Substitutions in a minibinder against a DUF3368 protein

The target, a DUF3368 domain-containing protein from Verrucomicrobiota: MIVVGDASVFIALQRIDALPLLPQLFGQVHIPDAVWREVFQPRPPVNAPEIPDWIERHSVAPSLHSDRQLTSLDPGEAEAIQLAQLLRAELLLIDEAAGRRIAIRLGLKVTGVVGVLIEARRRCEIPELRPYLERLRSAGFWLGEPLITAALRLAEEPPQS

The starting binder, 63 residues long: SIDEILRRFPGFEVIELFREDGRRAALLVPRDEQDEVRRALAAEGDLEYEFDEREQTFYLRER

Predicted starting complex, target first:
């Protein structure tokens, strides 16, 4: 399964100490250089974090000619969508509304941090979903009650047999 | 497909799941747009849905 990540999902998971869920769910995640710079490199180098070995980093040349819709997005989002198209990614991890809408219009399958947490609960990688959603809210991510109710219901949905 | 619904209604809050046993979504739809969403869902032969009026949410499942 080829999975590409945008910075928004990585940042959210870091804020709630849940970044290890990504390798547990997906094994390897692919990111463009713009996402790497935003998430992993901006700190001064005394104990600068190394990129995790489950992340594969890619250089993606800007392709202004192929998708004009991408010009309205942050570089990280634009490069993540381009990388997902290049790799024929089966999933793009992205939370930003504009980037998500463009990715869907381009035929990409997407999920965000709430979707990652739901799948982690369903696979028993976390014991309960609600505490993680509350950690997101406490970390400054806006989650309305209808969205939380939907997430809890989706996480409890049994597999079809 | 769920993708066709999501492309047609791009402005709503949504949770998208990609699962081995089929795709799921929750789509939060304002009251004045719910009838149009129901018509679009009826045209999708391989979609099932449930609606929760209290949360104004469609829960979508591909067969």
């Amino acid at each position: 399964m080829i999975v590409v990540g945008d910075a928004s999902v990585f940042i959210a998971l870091q804020r709630i100490d849940a970044l290890p869920l990504l390798p547990q769910l997906f094994g390897q995640v692919h990111i463009p250089d713009a996402v790497w710079r935003e998430v992993f490199q901006p700190r001064p180098p005394v104990n600068a974090p190394e990129i995790p070995d489950w992340i594969e980093r890619h250089s993606v040349a800007p392709s202004l000619h192929s998708d004009r819709q991408l010009t309205s997005l942050d570089p990280g989002e634009a490069e993540a969508i381009q990388l997902a198209q290049l790799l024929r990614a089966e999933l793009l991890l992205i939370d930003e509304a504009a980037g998500r809408r463009i990715a869907i219009r381009l035929g990409l399958k997407v999920t965000g941090v709430v979707g990652v947490l739901i799948e982690a609960r369903r696979r028993c990688e976390i014991p309960e979903l609600r505490p993680y959603l509350e950690r997101l809210r406490s970390a400054g991510f806006w989650l309305g009650e209808p969205l939380i109710t939907a997430a809890l219901r989706l996480a409890e949905e049994p597999p079809q047999s | 497909s769920i993708d066709e619904i999501l492309r047609r209604f791009p402005g709503f809050e949504v949770i998208e799941l990609f699962r081995e046993d089929g795709r799921r979504a929750a789509l939060l739809v304002p009251r004045d747009e719910q009838d149009e969403v129901r018509r679009a869902l009826a045209a999708e032969g391989d979609l099932e849905y449930e609606f929760d009026e209290r949360e104004q949410t469609f829960y979508l499942r591909e067969r």

The site includes a nonpolar patch formed by target Val114, Ile118, Leu147, Ala150, Ala151 and Leu154, where binder Ile15 and Leu17 rest. Around it lie charged target residues, including Arg100, Arg101, Lys109, Arg122, Arg153 and Glu157. All structures and outcomes here come from computation, not experiment. Each trial is compared with the parent sequence, meaning the best design so far.

Are Val14 to Asp and Ile15 to Met predicted to strengthen or weaken the complex? Weaken it, greatly. In the parent, the Val14 backbone hydrogen-bonds to target Arg100 and Ile15 fills the nonpolar patch. The variant cannot be placed reliably, so its contacts are unknown. Flexible methionine may fit the patch less well than branched isoleucine.

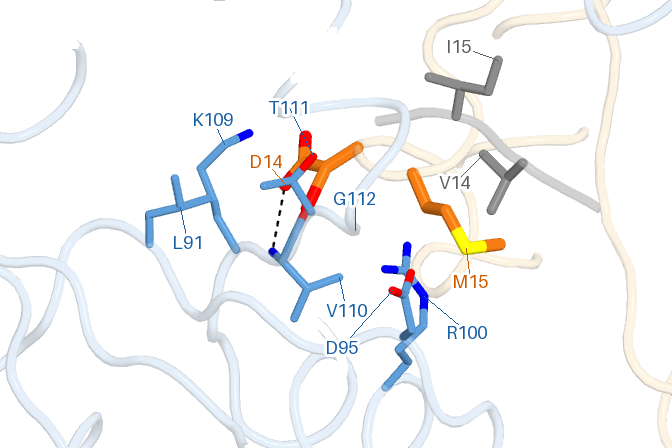
Val14 to Asp and Ile15 to Met near target Arg100, Lys109 and Thr111, with old side chains gray, new ones orange and target residues blue. These views use one predicted model apiece and draw its polar contacts as dashes; the text goes by what most predictions agree on, which may be fewer bonds.

Would Asp21 to Gln with Arg24 to His be a gain or a loss for predicted binding? A loss. Loop residue 21 gives up its hydrogen bond to the backbone of target Gln160. On the second strand, the shorter, mostly neutral histidine only grazes target Glu157, where arginine forms a salt bridge. Binder Arg19 loses its bridge to Glu157 too.

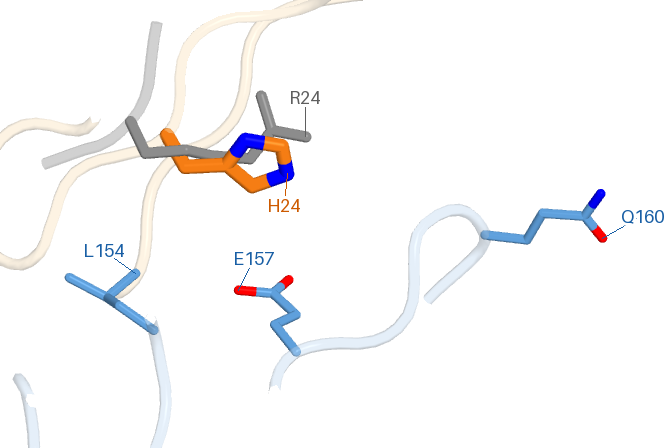
Arg24 to His with target Leu154, Glu157 and Gln160.

Should I expect Leu28 to Ile and Tyr59 to Trp to leave binding intact, or change it? Change it, much for the worse, and no dependable pose emerges. The parent's Leu28 rests on target Pro146 and Leu147, and its Tyr59 on Ala150 and Arg153. Altered branching or a larger ring could spoil the fit of these strands against the target helix.

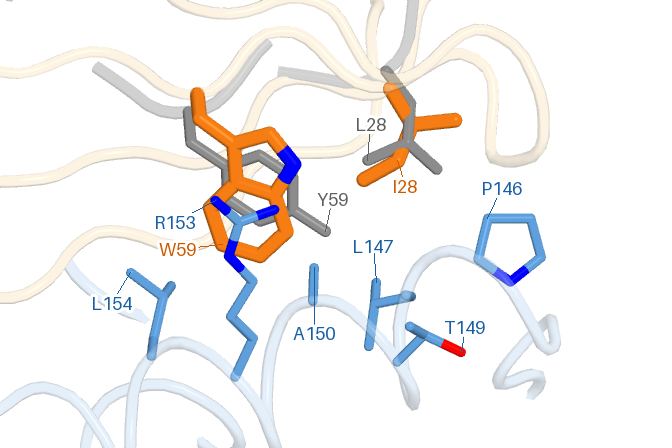
Leu28 to Ile and Tyr59 to Trp with target Pro146, Leu147, Ala150 and Arg153.

Should Phe18 to Leu and Glu55 to Asp go into an affinity-maturation round? Not as a pair; they are predicted to undermine binding. Phe18, in a loop, touches target Met1 and Leu91, while the smaller leucine finds no lasting partner. Asp55 still meets target Thr149, but binder Arg7 slips off target Ile104 and Arg105.

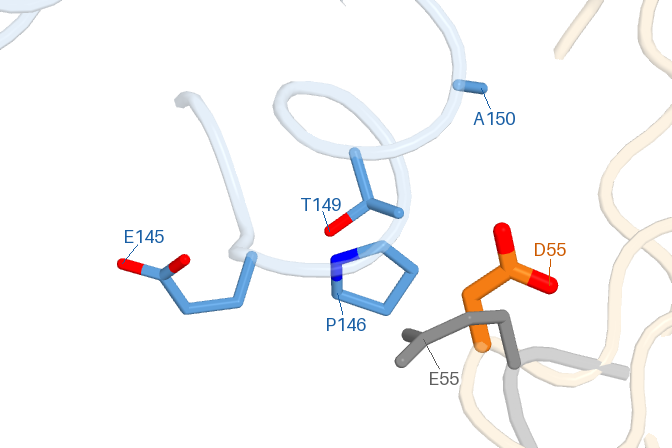
Glu55 to Asp with target Glu145, Pro146 and Thr149.

Do Arg7 to Tyr and Glu55 to Lys make the modelled binder stickier? No, less sticky. On the binder's helix, Tyr7 keeps contact with target Arg105 but loses Ile104. Lys55 still touches target Thr149, although its positive charge may be unwelcome on a helix that also carries Arg153.

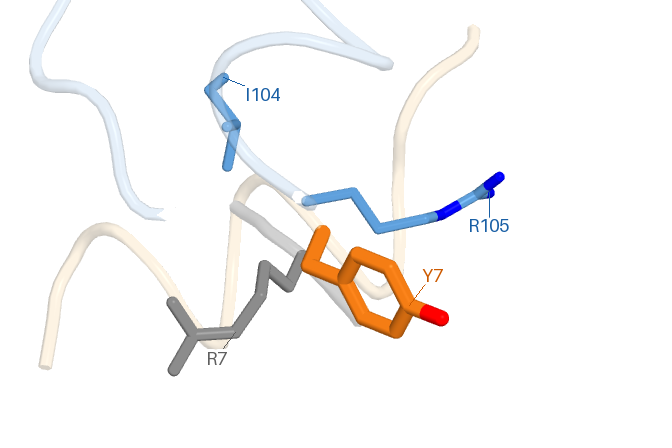
Arg7 to Tyr with target Ile104 and Arg105.

Do Phe18 to Leu and Tyr59 to Phe help, hurt or leave predicted binding alone? They help, and both enter the parent sequence. Without the hydroxyl, the ring at 59 keeps target Ala150 and Arg153 and adds Leu154, plausibly suiting that greasy surface better. Leu18 now touches target Leu91. Since it also appears in an earlier losing pair, its effect may depend on context.

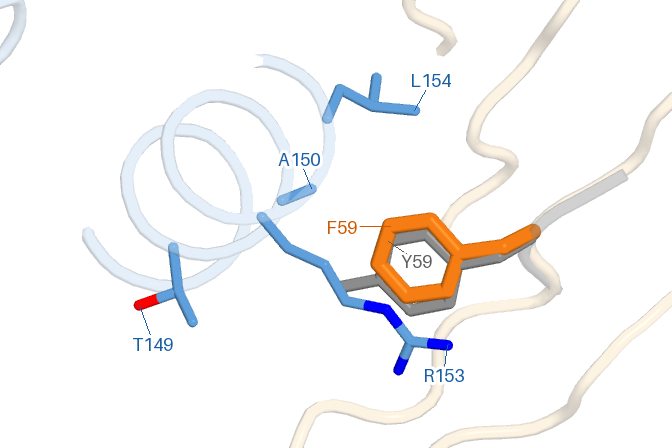
Tyr59 to Phe with target Ala150, Arg153 and Leu154.

Do Ile15 to Tyr and Ala26 to Trp strengthen or weaken the computed complex? Weaken it severely, leaving no trustworthy pose. Both strand positions face target Leu154 in the parent, and there is probably too little room for two large rings.

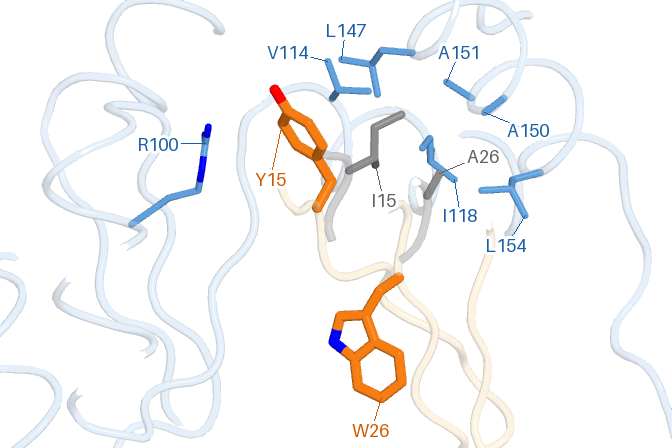
Ile15 to Tyr and Ala26 to Trp with target Val114, Ile118, Leu147 and Leu154.

Would Leu6 to Ser with Asp52 to Glu be a predicted gain or loss? A large loss. Ser6 still touches target Ile104 but offers far less nonpolar surface, and serine is a poorer helix former. On the third strand, the longer Glu52 only brushes target Arg153, losing aspartate's salt bridge. Binder Asp21 also lets go of target Gln160.

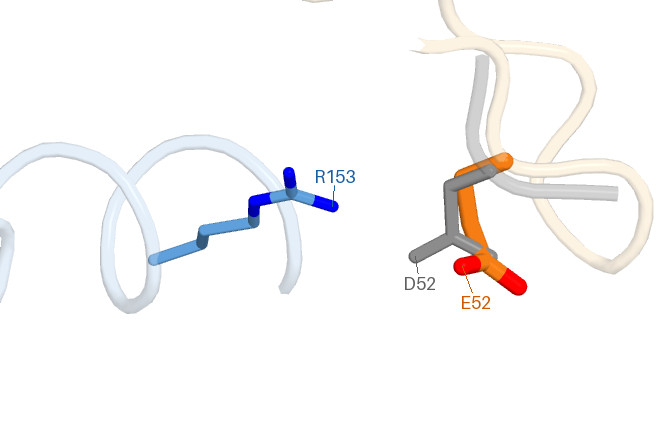
Asp52 to Glu with target Arg153.

Should I expect Arg19 to Gln and Asp52 to Trp to change binding? Yes, for the worse, and by a lot. Neutral Gln19 loses the loop's salt bridge to target Glu157 and its hydrogen bond to the Pro158 backbone. Trp52 lies against target Thr149 and Arg153 but cannot form a salt bridge.

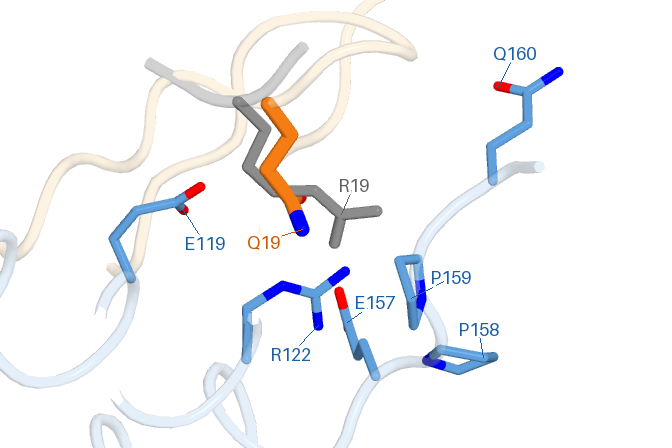
Arg19 to Gln with target Glu119, Arg122, Glu157 and Pro158.

Do Leu6 to Met and Glu13 to Val belong in a maturation round? No; they seem to undermine predicted binding badly, and the binder's placement becomes uncertain. The parent's Leu6 leans on target Ile104, while Glu13 scarcely reaches Trp142 and Leu147. These few contacts do not explain so large a drop.

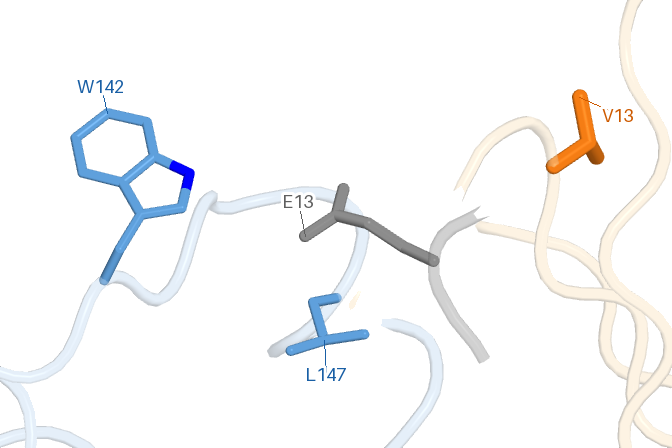
Glu13 to Val, overlaid on the parent's pose, with target Trp142 and Leu147.

Are Val14 to Tyr and Asp21 to Gln expected to make the binder stickier? No, less sticky. Tyr14 lies against target Arg100 and Ile104, but the binder shifts, and its Glu16 loses bonds to target Arg100 and Thr111. Gln21 again lacks the hydrogen bond to target Gln160. The new packing apparently does not repay these losses.

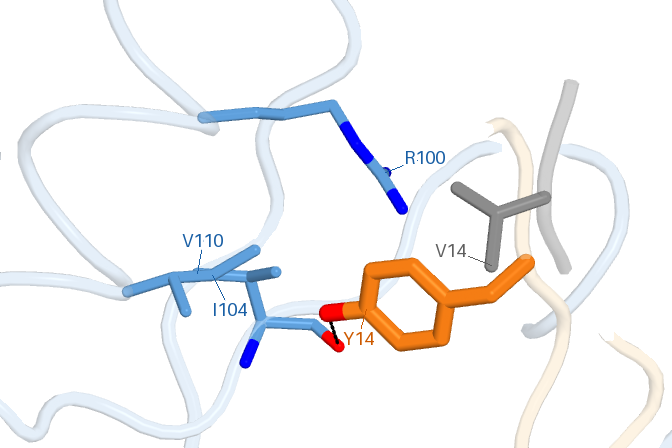
Val14 to Tyr with target Arg100, Ile104 and Val110.

How do Pro10 to Ala and Leu17 to Val rate in the prediction: helpful, harmful or neutral? About neutral, and the parent stays. Ala10 still touches target Arg101, and Val17 keeps Ile118 while losing Gly115. Both loop positions seem to tolerate a smaller nonpolar residue.

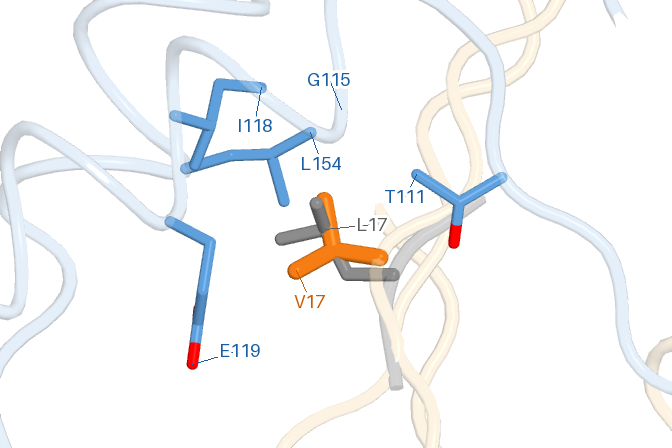
Leu17 to Val with target Gly115, Ile118 and Leu154.

Do Val14 to Ser and Glu55 to Asn strengthen or weaken the modelled complex? Strengthen it, and both are carried forward. Serine hydrogen-bonds to target Arg100, which valine hardly touches in the parent, and neutral Asn55 adds target Pro146 to its Thr149 contact. Binder Ile15 gains target Ile118. Binder Asp52 loses its bridge to Arg153, so that bridge appears dispensable here.

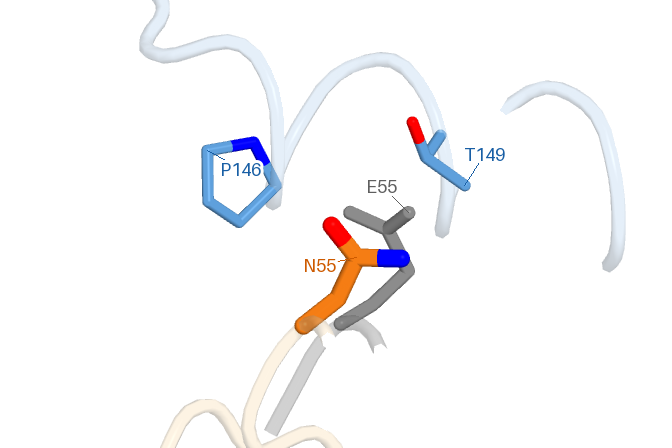
Glu55 to Asn with target Pro146 and Thr149.

Would Glu13 to Asp with Arg24 to Ile be a gain or a loss in computed binding? A large loss. Both positions touch the target only faintly in the parent, and Asp13 loses even that. Binder Glu16 and Arg23 come away from target Val110 and Lys109, but the contacts do not account for the size of the effect.

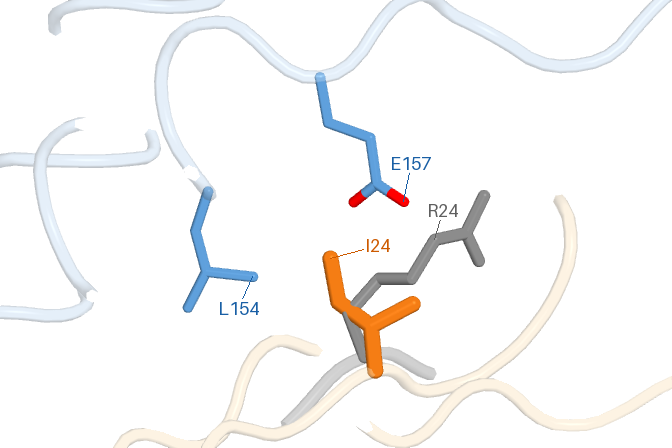
Arg24 to Ile with target Leu154 and Glu157.

Should I expect Gly11 to Asp and Glu16 to Arg to leave binding intact, or change it? Change it, for the better, and both join the parent sequence. Loop residue Asp11 forms a salt bridge with target Arg101, where glycine has no stable contact. Arg16 looks unfavorable, giving up bonds to target Arg100 and Thr111 and sitting near positive Lys109. Yet binder Leu17 gains target Arg122, and Leu18 gains Phe26 and Glu119. The new bridge and loop packing may outweigh the cost.

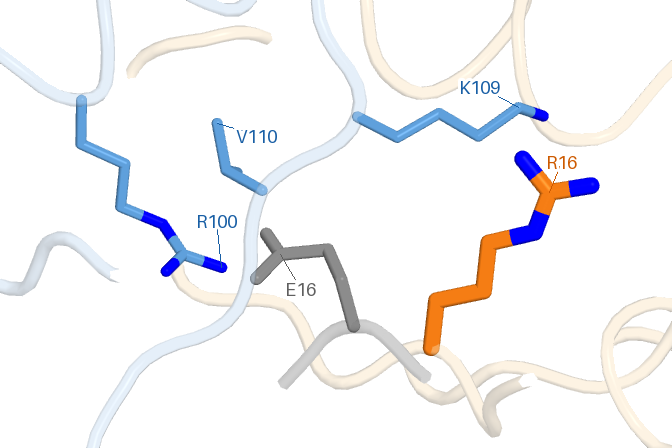
Glu16 to Arg with target Arg100, Lys109 and Val110.

Should Leu18 to Ile and Ala26 to Ile go forward for maturation? No; predicted binding falls steeply. Ile18 loses target Phe26, though it gains Lys109 and a backbone hydrogen bond to Glu119. Ile26 moves from target Leu154 to Ala150, and binder Ile15 loses Ala150, Ala151 and Leu154. Extra bulk at 26 may pry the strands off the patch.

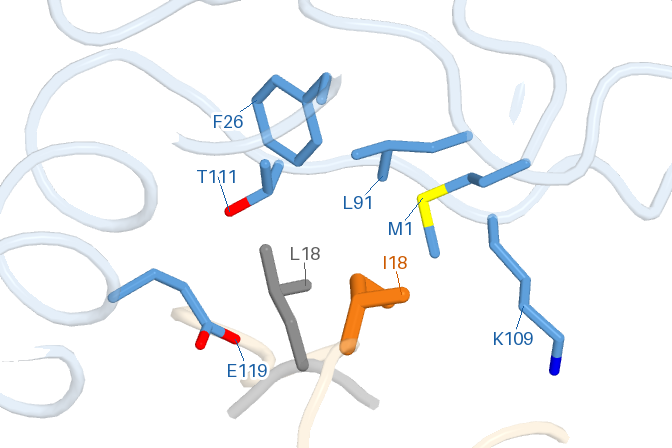
Leu18 to Ile with target Phe26, Leu91, Lys109 and Glu119.

Do Glu50 to Arg and Glu62 to Leu make the binder stickier in the model? No, far less sticky. Reversing the charge at 50 removes a salt bridge to target Arg153 and probably introduces repulsion. Leu62 loses a faint contact with target Gln160. The pose shifts, and binder Ile15 loses target Ala150.

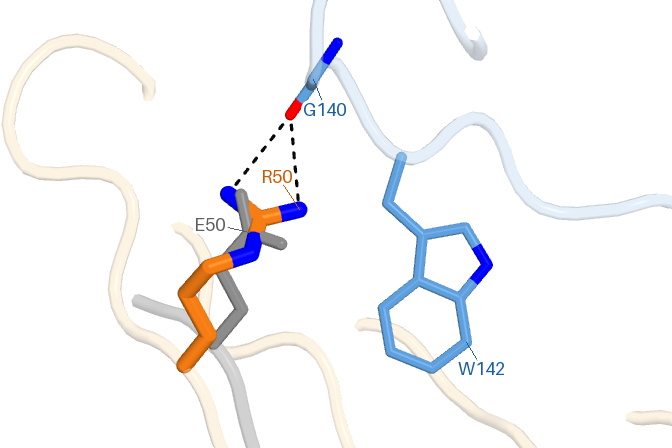
Glu50 to Arg, with the parent overlaid on the new pose, and target Gly140 and Trp142.

Are Arg19 to Thr and Asn55 to Asp predicted to help, hurt or do neither? They hurt. Arg19 now reaches target Met1, the Leu25 backbone and, through a salt bridge, Glu119; short threonine makes only a backbone hydrogen bond to Glu119. Asp55 loses target Thr149, and binder Asp3 and Asp21 lose their bridges to target Lys109 and Arg122.

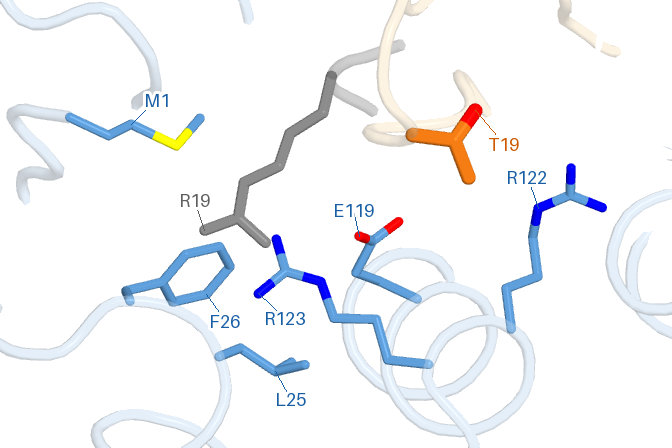
Arg19 to Thr with target Met1, Leu25, Glu119 and Arg122.

The best design overall carries Gly11 to Asp, Val14 to Ser, Glu16 to Arg, Phe18 to Leu, Glu55 to Asn and Tyr59 to Phe. Its interface is confidently modelled, and it is predicted to bind far better than the start.

Its sequence: SIDEILRRFPDFESIRLLREDGRRAALLVPRDEQDEVRRALAAEGDLEYEFDERNQTFFLRER

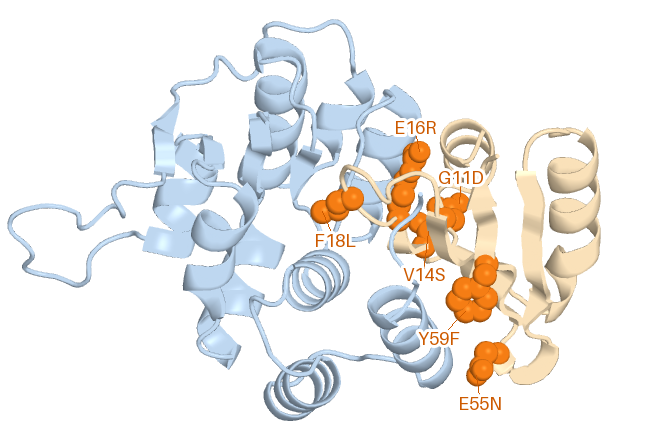
The final complex, with the target pale blue, the binder pale orange and the changed side chains as orange spheres.

What does this target want from a binder? Substitutions come in pairs, so individual preferences are inferences. The predictions favor a snug nonpolar core: binder Ile15 on the patch around target Ile118, Leu147 and Leu154, supported by small Ala26, Leu28 and Phe59, with Leu17 and Leu18 extending the contact along the loop.

At the rim, they favor binder acids at 3, 11, 21 and 50, facing target Lys109, Arg101, Arg122 and Arg153, and long arginines at 19 and 24, reaching target Glu119 and Glu157. Small, neutral polar residues suit binder positions 14 and 55. They disfavor extra bulk at 15, 26 and 59, replacing Leu6, and removing or reversing the charges at 19, 21, 24 and 50.